Engineer: The target is a zinicin-like metallopeptidase from Actinomycetes, and its site poses a charge problem. Its helices present Asp98, Asp101, Asp105, Glu109, Asp120 and Glu123, with greasy Leu102, Val106, Ile108 and Pro119 among them and Arg92 and Arg94 close by. Where does a binder need positive charge, and where does it need something else? The binder is a nanobody that meets the site mainly through two loops, CDR1 and CDR3. Both chains are numbered sequentially.

Target: MARSRSQRFDALVLEALEPIEQRWHAELTQLDVAVDEVPEVTTTAAEKVVWDDDVVVDANVPLARLVPAGVDRRGLPTRARIVLYRRPLEARARDGTDMADLLHDVLIEQVATYLGLDPDVIEGQ

Starting nanobody: QVQLQESGGGLVQAGGSLRLSCAASGRVPRISVMGWYRQAPGKERELVATITSDGSTNYADSVRGRFTIARDNAKNTVYLQMNSLNPEDTAVYYCNAKKPRPGSGKTRDYWGQGTQVTVSS

The predicted pose of the binder on its target:
Amino acid sequence: MARSRSQRFDALVLEALEPIEQRWHAELTQLDVAVDEVPEVTTTAAEKVVWDDDVVVDANVPLARLVPAGVDRRGLPTRARIVLYRRPLEARARDGTDMADLLHDVLIEQVATYLGLDPDVIEGQ
Amino acid sequence: QVQLQESGGGLVQAGGSLRLSCAASGRVPRISVMGWYRQAPGKERELVATITSDGSTNYADSVRGRFTIARDNAKNTVYLQMNSLNPEDTAVYYCNAKKPRPGSGKTRDYWGQGTQVTVSS
């Protein structure tokens, strides 16, 4: 069966995440990775774009965002999550190999932010 | 992760030539700049030459006109042709690759282990 564009993207995310998970599994048990199609835009964000440190931005377009753990409006706990924005990421990659590399680098930045460590430490050489 | 492997160093007489190679492997698609640096004993590491993916080059004044950097993007390999070598060129030569960090405007540097170039008089 042919994969949809979304299914292909999800497969590349899993591929990019695997080496990070292999090394950091114990530290990442409370962190989710999610995919949205496009970043959410508020009226304030659209007019005066000020990006938090937890957003990975390229040319003023968000590629990913780290949403911290917290509570929802019902008082229930929520897990931290990295939200990847599929359409901006697809626009920046020439092919699947380029996409997997871009996704890996974006995930490294967000895991580094989540753990409070240098991205070079997360990547490990 | 980017791994860099240098080759082509060695001993050469003054006035001679050497060609260094550096092959990049691993997560190479987004490497923006490759280059060569060198470090002589007791001195700090210094830039020798850089080349961007689109072919733009930059050279240290001390090597301009004698050294030529070239890049094969298909092989992810950079070369340094070193002509008219003199004893002051004696150093360990390190390959460098720079990869943009998403979202920061900064770059990530990757380094090879180095290859010794010794120019005898």

Analyst: One caution applies throughout: structures and outcomes alike are computed, not measured, each effect coming from a comparison of interface scores given by a structure prediction model. Whether any of these designs really binds is unknown.

Engineer: Take R30N/R101W first. In the start, the binder's Arg30, in CDR1, forms a salt bridge with target Asp98 and rests against Asp101 and Leu102. Its Arg101, in CDR3, pairs with Asp120 and lies along Glu109 and Pro119. What happens when both charges go?

Analyst: Predicted affinity is about the same, so the start remains the running best. Asn30 hydrogen-bonds to target Asp101. Trp101 spreads over Asp105, Ile108, Glu109, Pro119 and Glu123, and hydrogen-bonds to Asp120. The broad aromatic contact probably offsets some of the lost charge.

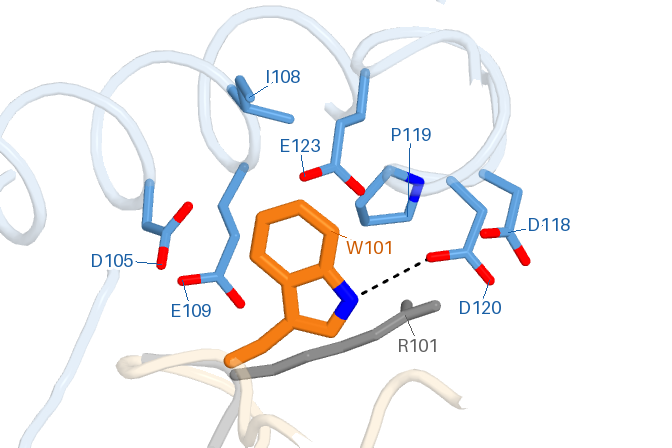
Close-up of R101W, old side chain gray, new one orange, and target residues blue, including Asp105, Ile108, Glu109, Pro119 and Asp120. Throughout, dashed lines are the polar contacts of just the one model drawn; only those that persist from model to model count as bonds in the text.

Engineer: Now R101L/R108P, again on the start. Arg101 has the contacts just described, and the binder's Arg108, also in CDR3, forms salt bridges with target Asp120 and Glu123.

Analyst: Predicted affinity is much lower, and the edits are dropped. The model settles on no reliable placement, so new contacts can't be read. Both edits remove positive charge facing Asp120, a likely part of the loss, but the pair doesn't show which edit matters more.

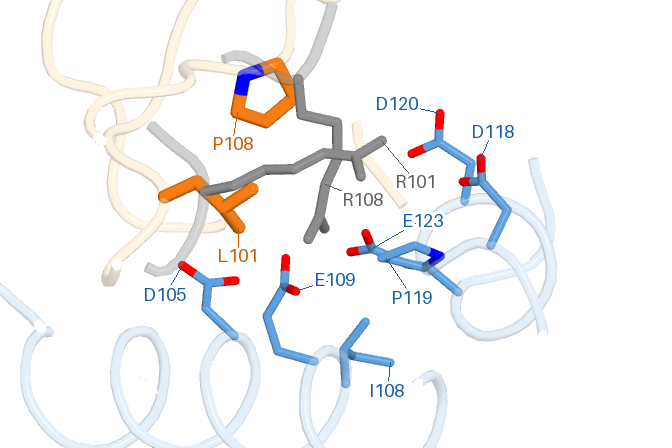
Close-up of R101L and R108P, with target Ile108, Glu109, Pro119, Asp120 and Glu123 among the residues drawn.

Engineer: The next mutant is P29S/Y110S. Pro29 in CDR1 touches target Thr97 and Asp101, while Tyr110 in CDR3 hydrogen-bonds to Glu123. Both become small and polar.

Analyst: Predicted affinity is higher, and this mutant becomes the running best. Ser29 hydrogen-bonds to Asp98 and Asp101, and its backbone bonds to Arg94 and Asp101. Ser110 has no lasting contact with the target. The gain plausibly comes from the small hydroxyl side chain at 29, though the two edits aren't separated.

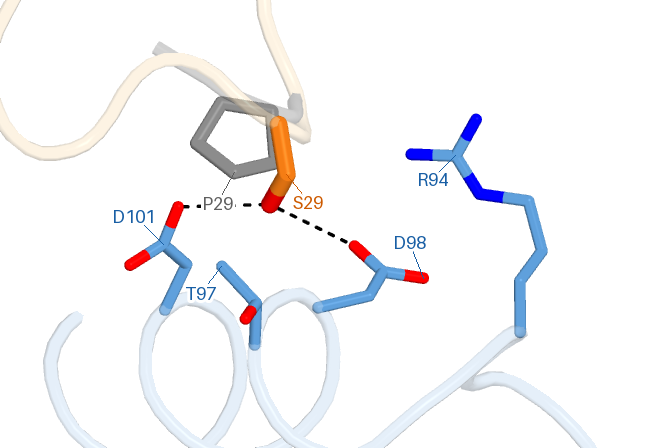
Close-up of P29S, with target Arg94, Thr97, Asp98 and Asp101.

Engineer: On that design, S29G/R30M strips the new serine back to glycine and makes Arg30 greasy. Ser29 has the bonds you just listed; Arg30 still pairs with target Asp98 and lies against Asp98, Asp101 and Leu102.

Analyst: Predicted affinity is lower, so the running best stands. Gly29 keeps only a backbone hydrogen bond to Asp101. Met30 touches target Arg92, Asp98 and Leu102, with a backbone bond to Asp98. Glycine has no side chain to hydrogen-bond and methionine no charge; either loss could contribute.

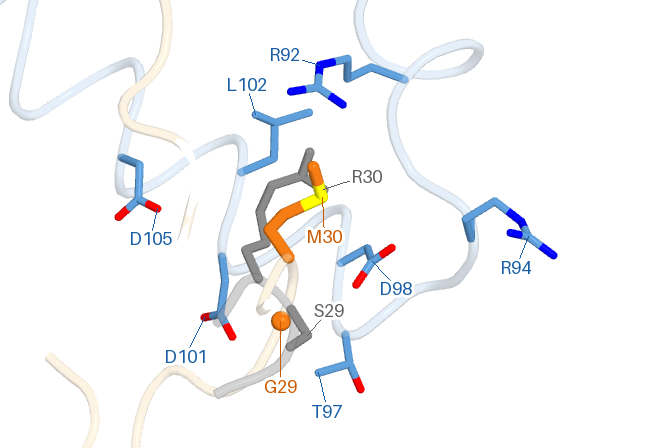
Close-up of S29G and R30M, with target Arg92, Arg94, Asp98, Asp101 and Leu102 among the residues drawn.

Engineer: What about R27N/P102H? Arg27, in CDR1, forms a salt bridge with target Asp101 and lies against it and His104. Pro102, in CDR3, nestles on Asp105 and Val106.

Analyst: Predicted affinity is much lower, and the running best is unchanged. No trustworthy pose emerges, so the contacts are silent on the cause. Losing the positive charge opposite Asp101 is a reasonable suspect, with the histidine's share unknown.

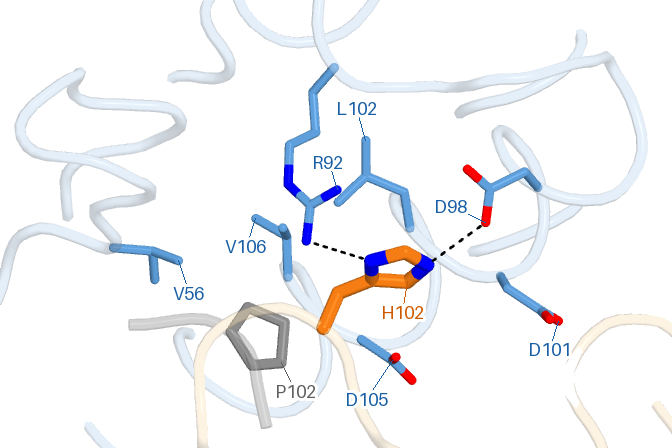
Close-up of P102H, with target Val56, Leu102, Asp105 and Val106 among the residues drawn.

Engineer: K99R/R108N stays within CDR3. Lys99 pairs with target Asp105, and Arg108 pairs with Glu123 and rests on it. One edit keeps the charge and the other removes it.

Analyst: Predicted affinity is lower, and neither edit is kept. Arg99 pairs with both Asp105 and Glu123, but Asn108 makes only marginal contact with Asp120 and Glu123. Neutral asparagine can't replace a salt bridge, which may be why the pair falls short.

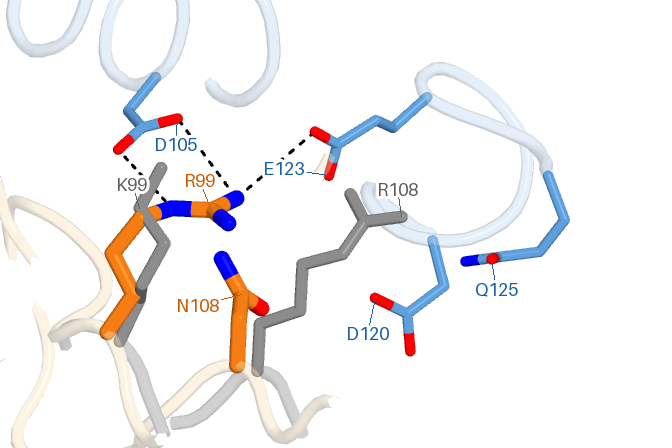
Close-up of K99R and R108N, with target Asp105, Asp120, Glu123 and Gln125.

Engineer: R27S/S29N returns to CDR1. Arg27 holds Asp101 and touches His104; Ser29 bonds to Asp98 and Asp101, with backbone bonds to Arg94 and Asp101.

Analyst: Predicted affinity is much lower, so the running best holds. Ser27 only grazes target Asp101, and Asn29 keeps contact with Asp98 but none of the hydrogen bonds. The binder's Lys99 and Arg108 pick up salt bridges to Asp101 and Asp105, apparently too little to compensate for what CDR1 loses.

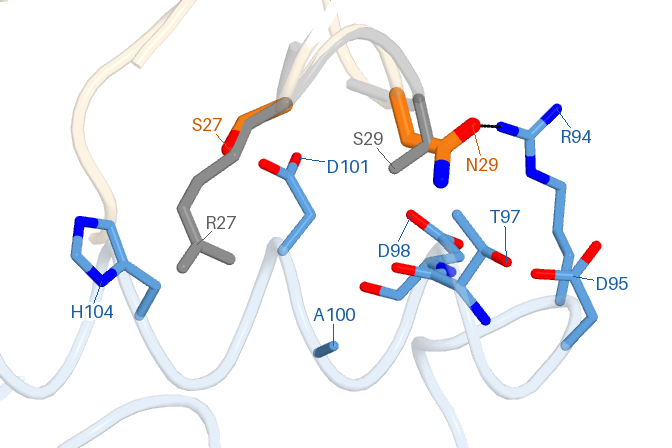
Close-up of R27S and S29N, with target Arg94, Asp98, Asp101 and His104 among the residues drawn.

Engineer: Then P102L/G103S. Pro102 sits on target Asp105 and Val106, and Gly103 next to it has only faint contact with Val56 and Val57.

Analyst: Predicted affinity is roughly level, and the running best doesn't change. Leu102 reaches target Val56, Asp58, Leu102, Asp105 and Val106; Ser103 just meets Glu109. Meanwhile the binder's Arg30 loses its packing against Asp98 and Asp101. The added greasy contact may be balanced by such losses.

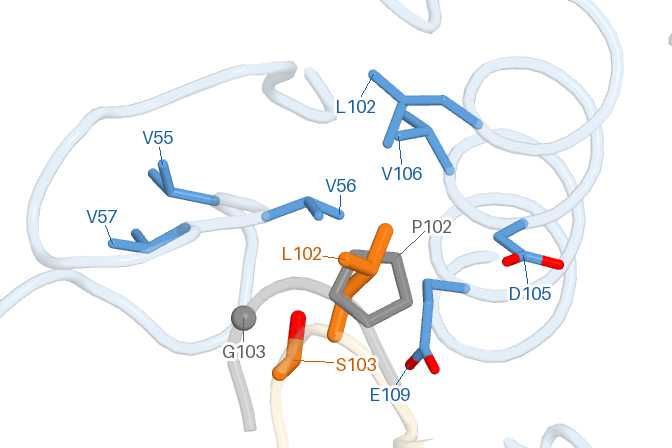
Close-up of P102L and G103S, with target Val56, Val57, Leu102, Asp105, Val106 and Glu109 among the residues drawn.

Engineer: R27S/P102H puts a different small residue at 27 alongside the histidine. The old contacts are Arg27 with target Asp101 and His104, and Pro102 with Asp105 and Val106.

Analyst: Predicted affinity is much lower, and the running best stays put. The binder also settles in a shifted position. Ser27 still touches Asp101, without a salt bridge. His102 hydrogen-bonds to Asp105 and reaches Val56, Asp58, Leu63 and Leu102. Ser29 loses its bonds to Arg94 and Asp101. Those extra histidine contacts evidently don't make up for the losses in CDR1.

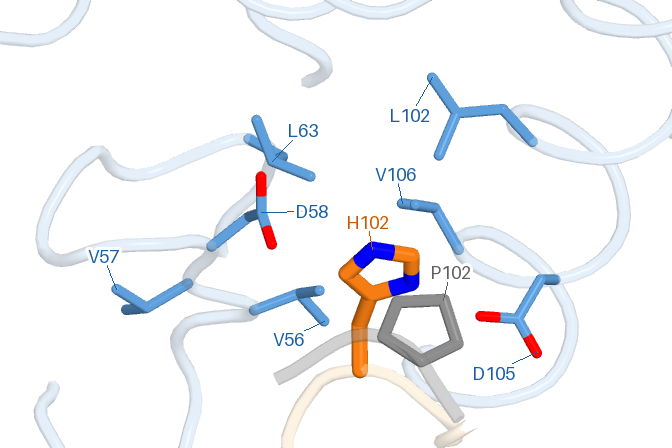
Close-up of P102H, with target Val56, Asp58, Leu63, Leu102, Asp105 and Val106 among the residues drawn.

Engineer: And R27S/R101I? Arg27 again faces target Asp101 and His104, while Arg101 forms a salt bridge with Asp120.

Analyst: Predicted affinity is much lower, and the edits are discarded. The modelled pose is too uncertain to interpret. Two positive charges facing acids are gone, which probably hurts, but the pair can't divide the blame.

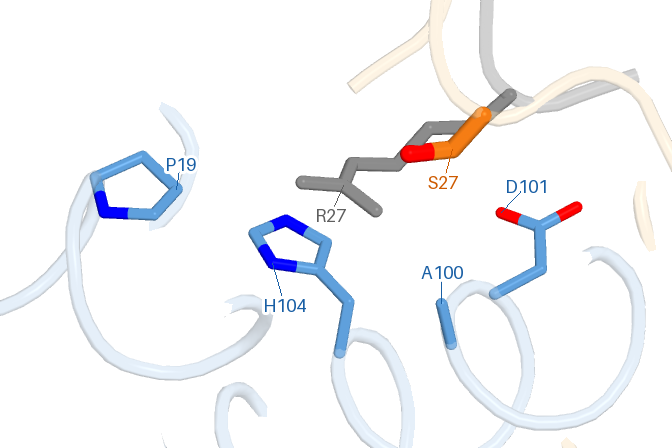
Close-up of R27S, with target Pro19, Ala100, Asp101 and His104.

Engineer: R30G/G103R moves an arginine's worth of charge from CDR1 to CDR3. Arg30 pairs with target Asp98 and covers Asp101 and Leu102; Gly103 barely meets Val56 and Val57.

Analyst: Predicted affinity is much lower, so the running best remains. The binder shifts. Gly30 has no stable contact, while Arg103 hydrogen-bonds to Thr113 and to the backbone of Asp53. Charge seems to depend on where it sits: these new bonds don't stand in for Arg30's place beside Asp98.

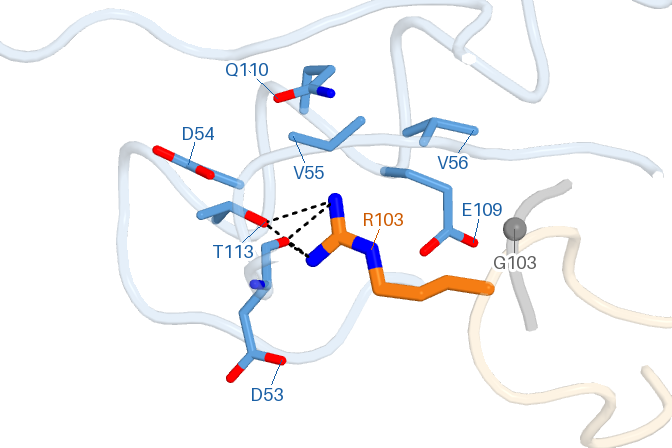
Close-up of G103R, with target Asp53, Glu109, Gln110 and Thr113 among the residues drawn.

Engineer: R30F/R101F swaps two arginines for aromatics. Arg30 has the same contacts as before, and Arg101 pairs with target Asp120.

Analyst: Predicted affinity is practically unchanged, and the running best is kept. Phe30 lies on Arg92, Asp98 and Leu102; Phe101 covers Asp105, Ile108, Glu109 and Pro119. As with R30N/R101W, aromatic contact appears able to stand in for lost salt bridges.

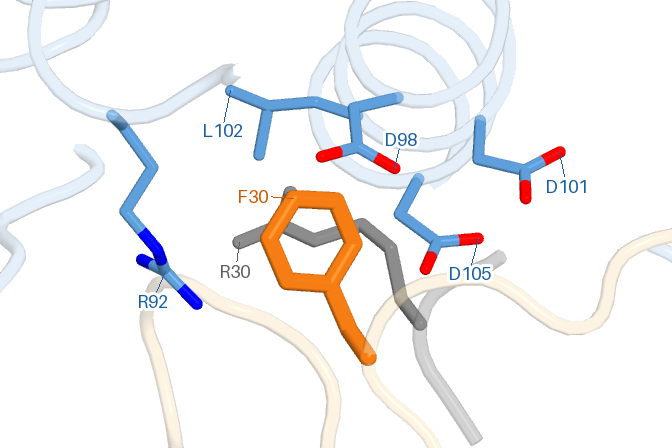
Close-up of R30F, with target Arg92, Asp98, Asp101, Leu102 and Asp105.

Engineer: S29R/G103L adds bulk in both loops. Ser29 bonds to target Asp98 and Asp101, and Gly103 makes only slight contact with Val56 and Val57.

Analyst: Predicted affinity is much lower, and the running best carries on. The pose is unreliable, so no new contacts can be claimed. Arginine's size may not suit the space serine fills at 29, but leucine at 103 is untested on its own.

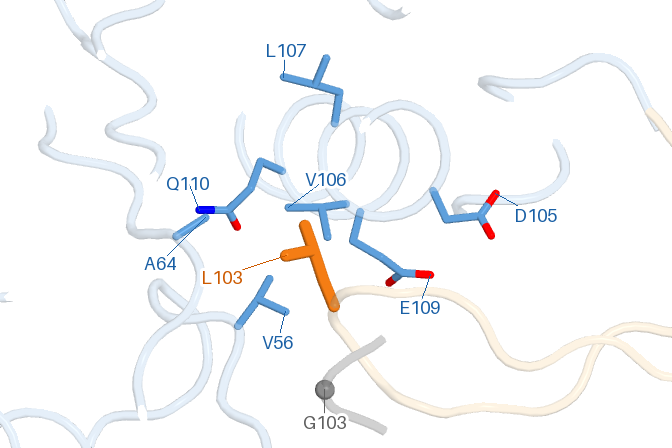
Close-up of G103L, the variant laid onto the earlier design's pose, with target Val56, Val106, Glu109 and Gln110 among the residues drawn.

Engineer: G103L/R108K tries that leucine with a gentler partner. Gly103 has its faint contacts, and Arg108 pairs with target Glu123.

Analyst: Predicted affinity is higher, and this mutant is the new running best. Leu103 settles on target Leu63, Val106, Glu109 and Gln110, with a backbone hydrogen bond to Glu109. Lys108 keeps the positive charge, pairing with Asp120 and Glu123. New greasy contact with Leu63 and Val106 likely helps, though the lysine may share the credit.

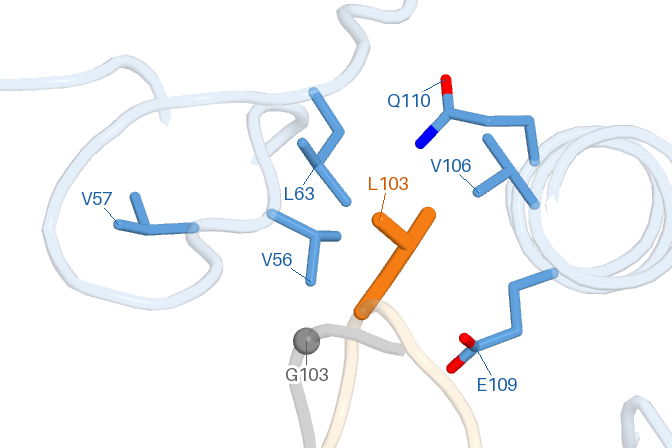
Close-up of G103L, with target Val56, Val57, Leu63, Val106, Glu109 and Gln110.

Engineer: On that design comes V28I/S110Y, which restores the starting tyrosine. Val28, in CDR1, makes a backbone hydrogen bond to target Asp101; Ser110 has no steady contact.

Analyst: Predicted affinity is higher again, and both edits go into the running best. Tyr110 hydrogen-bonds to Glu123 and lies against Glu123 and Gln125. Ile28 keeps the same backbone bond, so the contacts show no distinct role for its extra bulk. The tyrosine offers the visible explanation, not proof.

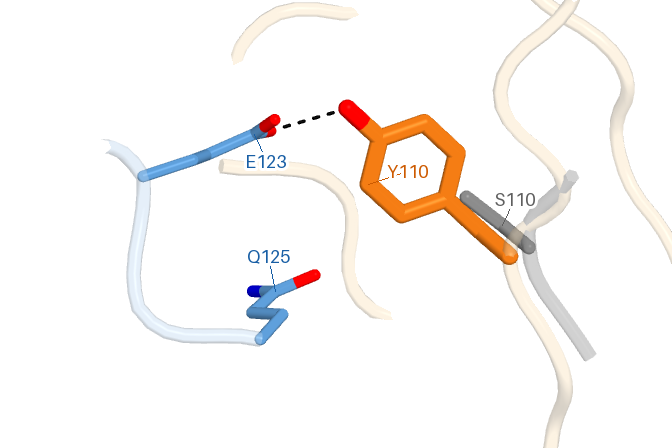
Close-up of S110Y, with target Glu123 and Gln125.

Engineer: P102K/L103Y reworks the tip of CDR3. Pro102 touches target Leu102, Asp105 and Val106, and Leu103 lies on Leu63, Val106, Glu109 and Gln110.

Analyst: Predicted affinity is much lower, and the running best is retained. Without a dependable pose, the contacts don't explain the drop. Replacing two greasy residues with more polar ones beside Leu102 and Val106 is one possible cause.

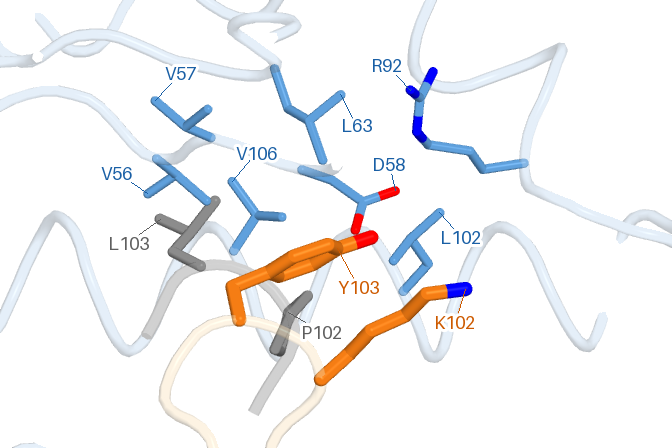
Close-up of P102K and L103Y, with target Leu63, Leu102 and Val106 among the residues drawn.

Engineer: R30N/R101Y resembles the opening mutant. Arg30 pairs with target Asp98, though it also sits near the like-charged Arg92 and Arg94. Arg101 pairs with Asp120 and Glu123.

Analyst: Predicted affinity is much lower this time, and the running best stands. Asn30 hydrogen-bonds to Arg94 and Asp98. Tyr101 bonds to Asp120 and Glu123 and covers Ile108, Glu109 and Pro119. Salt bridges are lost, but R30N/R101W lost the same two charges at little cost on the start, so charge alone doesn't explain the result.

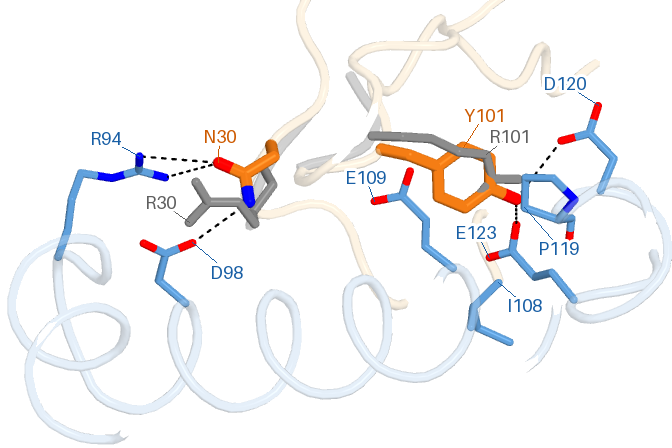
Close-up of R30N and R101Y, with target Arg94, Asp98, Ile108, Pro119, Asp120 and Glu123 among the residues drawn.

Engineer: S29R/K108R uses arginine twice. Ser29 has its hydrogen bonds to target Asp98 and Asp101, and Lys108 pairs with Asp120.

Analyst: Predicted affinity is much lower, and the running best is untouched. Again the pose can't be trusted. K108R preserves charge, so suspicion falls on bulk at 29, as in S29R/G103L, although neither pair isolates it.

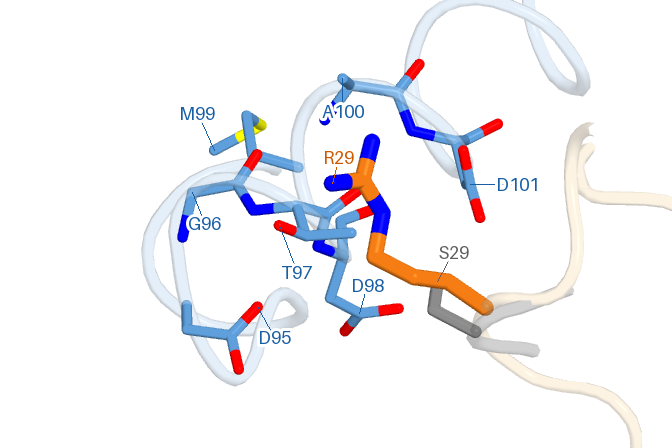
Close-up of S29R, the variant laid onto the earlier design's pose, with target Thr97, Asp98, Ala100 and Asp101 among the residues drawn.

Engineer: Which design comes out on top, and how does it differ from the start?

Analyst: The V28I/S110Y mutant is the overall best, with predicted affinity much higher than the start's and a confidently modelled interface. It carries V28I, P29S, G103L and R108K; Tyr110 is back as it began.

Final nanobody: QVQLQESGGGLVQAGGSLRLSCAASGRISRISVMGWYRQAPGKERELVATITSDGSTNYADSVRGRFTIARDNAKNTVYLQMNSLNPEDTAVYYCNAKKPRPLSGKTKDYWGQGTQVTVSS

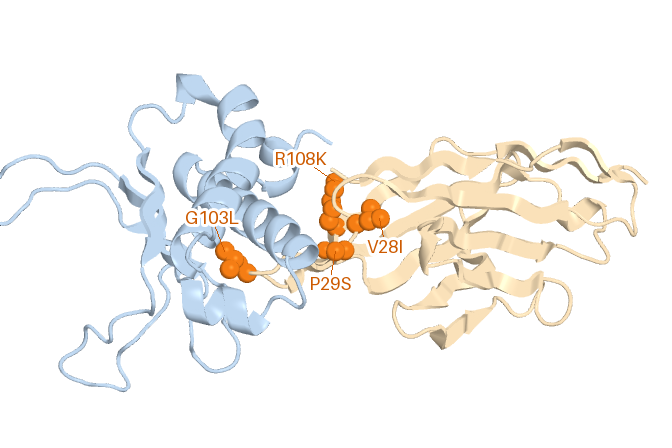
The whole final complex, target pale blue and binder pale orange, with the side chains that differ from the start as orange spheres.

Engineer: So what does this target want from a binder?

Analyst: The predictions favor positive charge at particular places. In CDR1, keep Arg27 against target Asp101 and His104: every mutant that replaces it falls far, though always with a second edit. At 29, favor small, hydrogen-bonding serine near Asp98 and Asp101; mutants with glycine, asparagine or arginine there all do worse, again in pairs.

Engineer: And position 30?

Analyst: It's more forgiving. Arginine serves well beside Asp98, but Asn and Phe each appear in a mutant that holds level. Mutants with Gly or Met there do worse.

Engineer: What about CDR3?

Analyst: Keep a positive residue at 108 for Asp120 and Glu123; the Asn and Pro mutants lose ground. Position 101 accepts arginine, or in some pairings Trp or Phe over Ile108 and Pro119, while the Leu, Ile and Tyr mutants fail badly. Around Leu63, Leu102 and Val106, favor greasy side chains: proline or leucine at 102 and leucine at 103. Avoid His or Lys at 102 and Arg or Tyr at 103, with the doubt that paired edits leave. Lys99 facing Asp105 is worth keeping, though its one replacement is never tested alone. Tyr110 suits Glu123 and Gln125, but it isn't indispensable, since a mutant lacking it still improves on the start.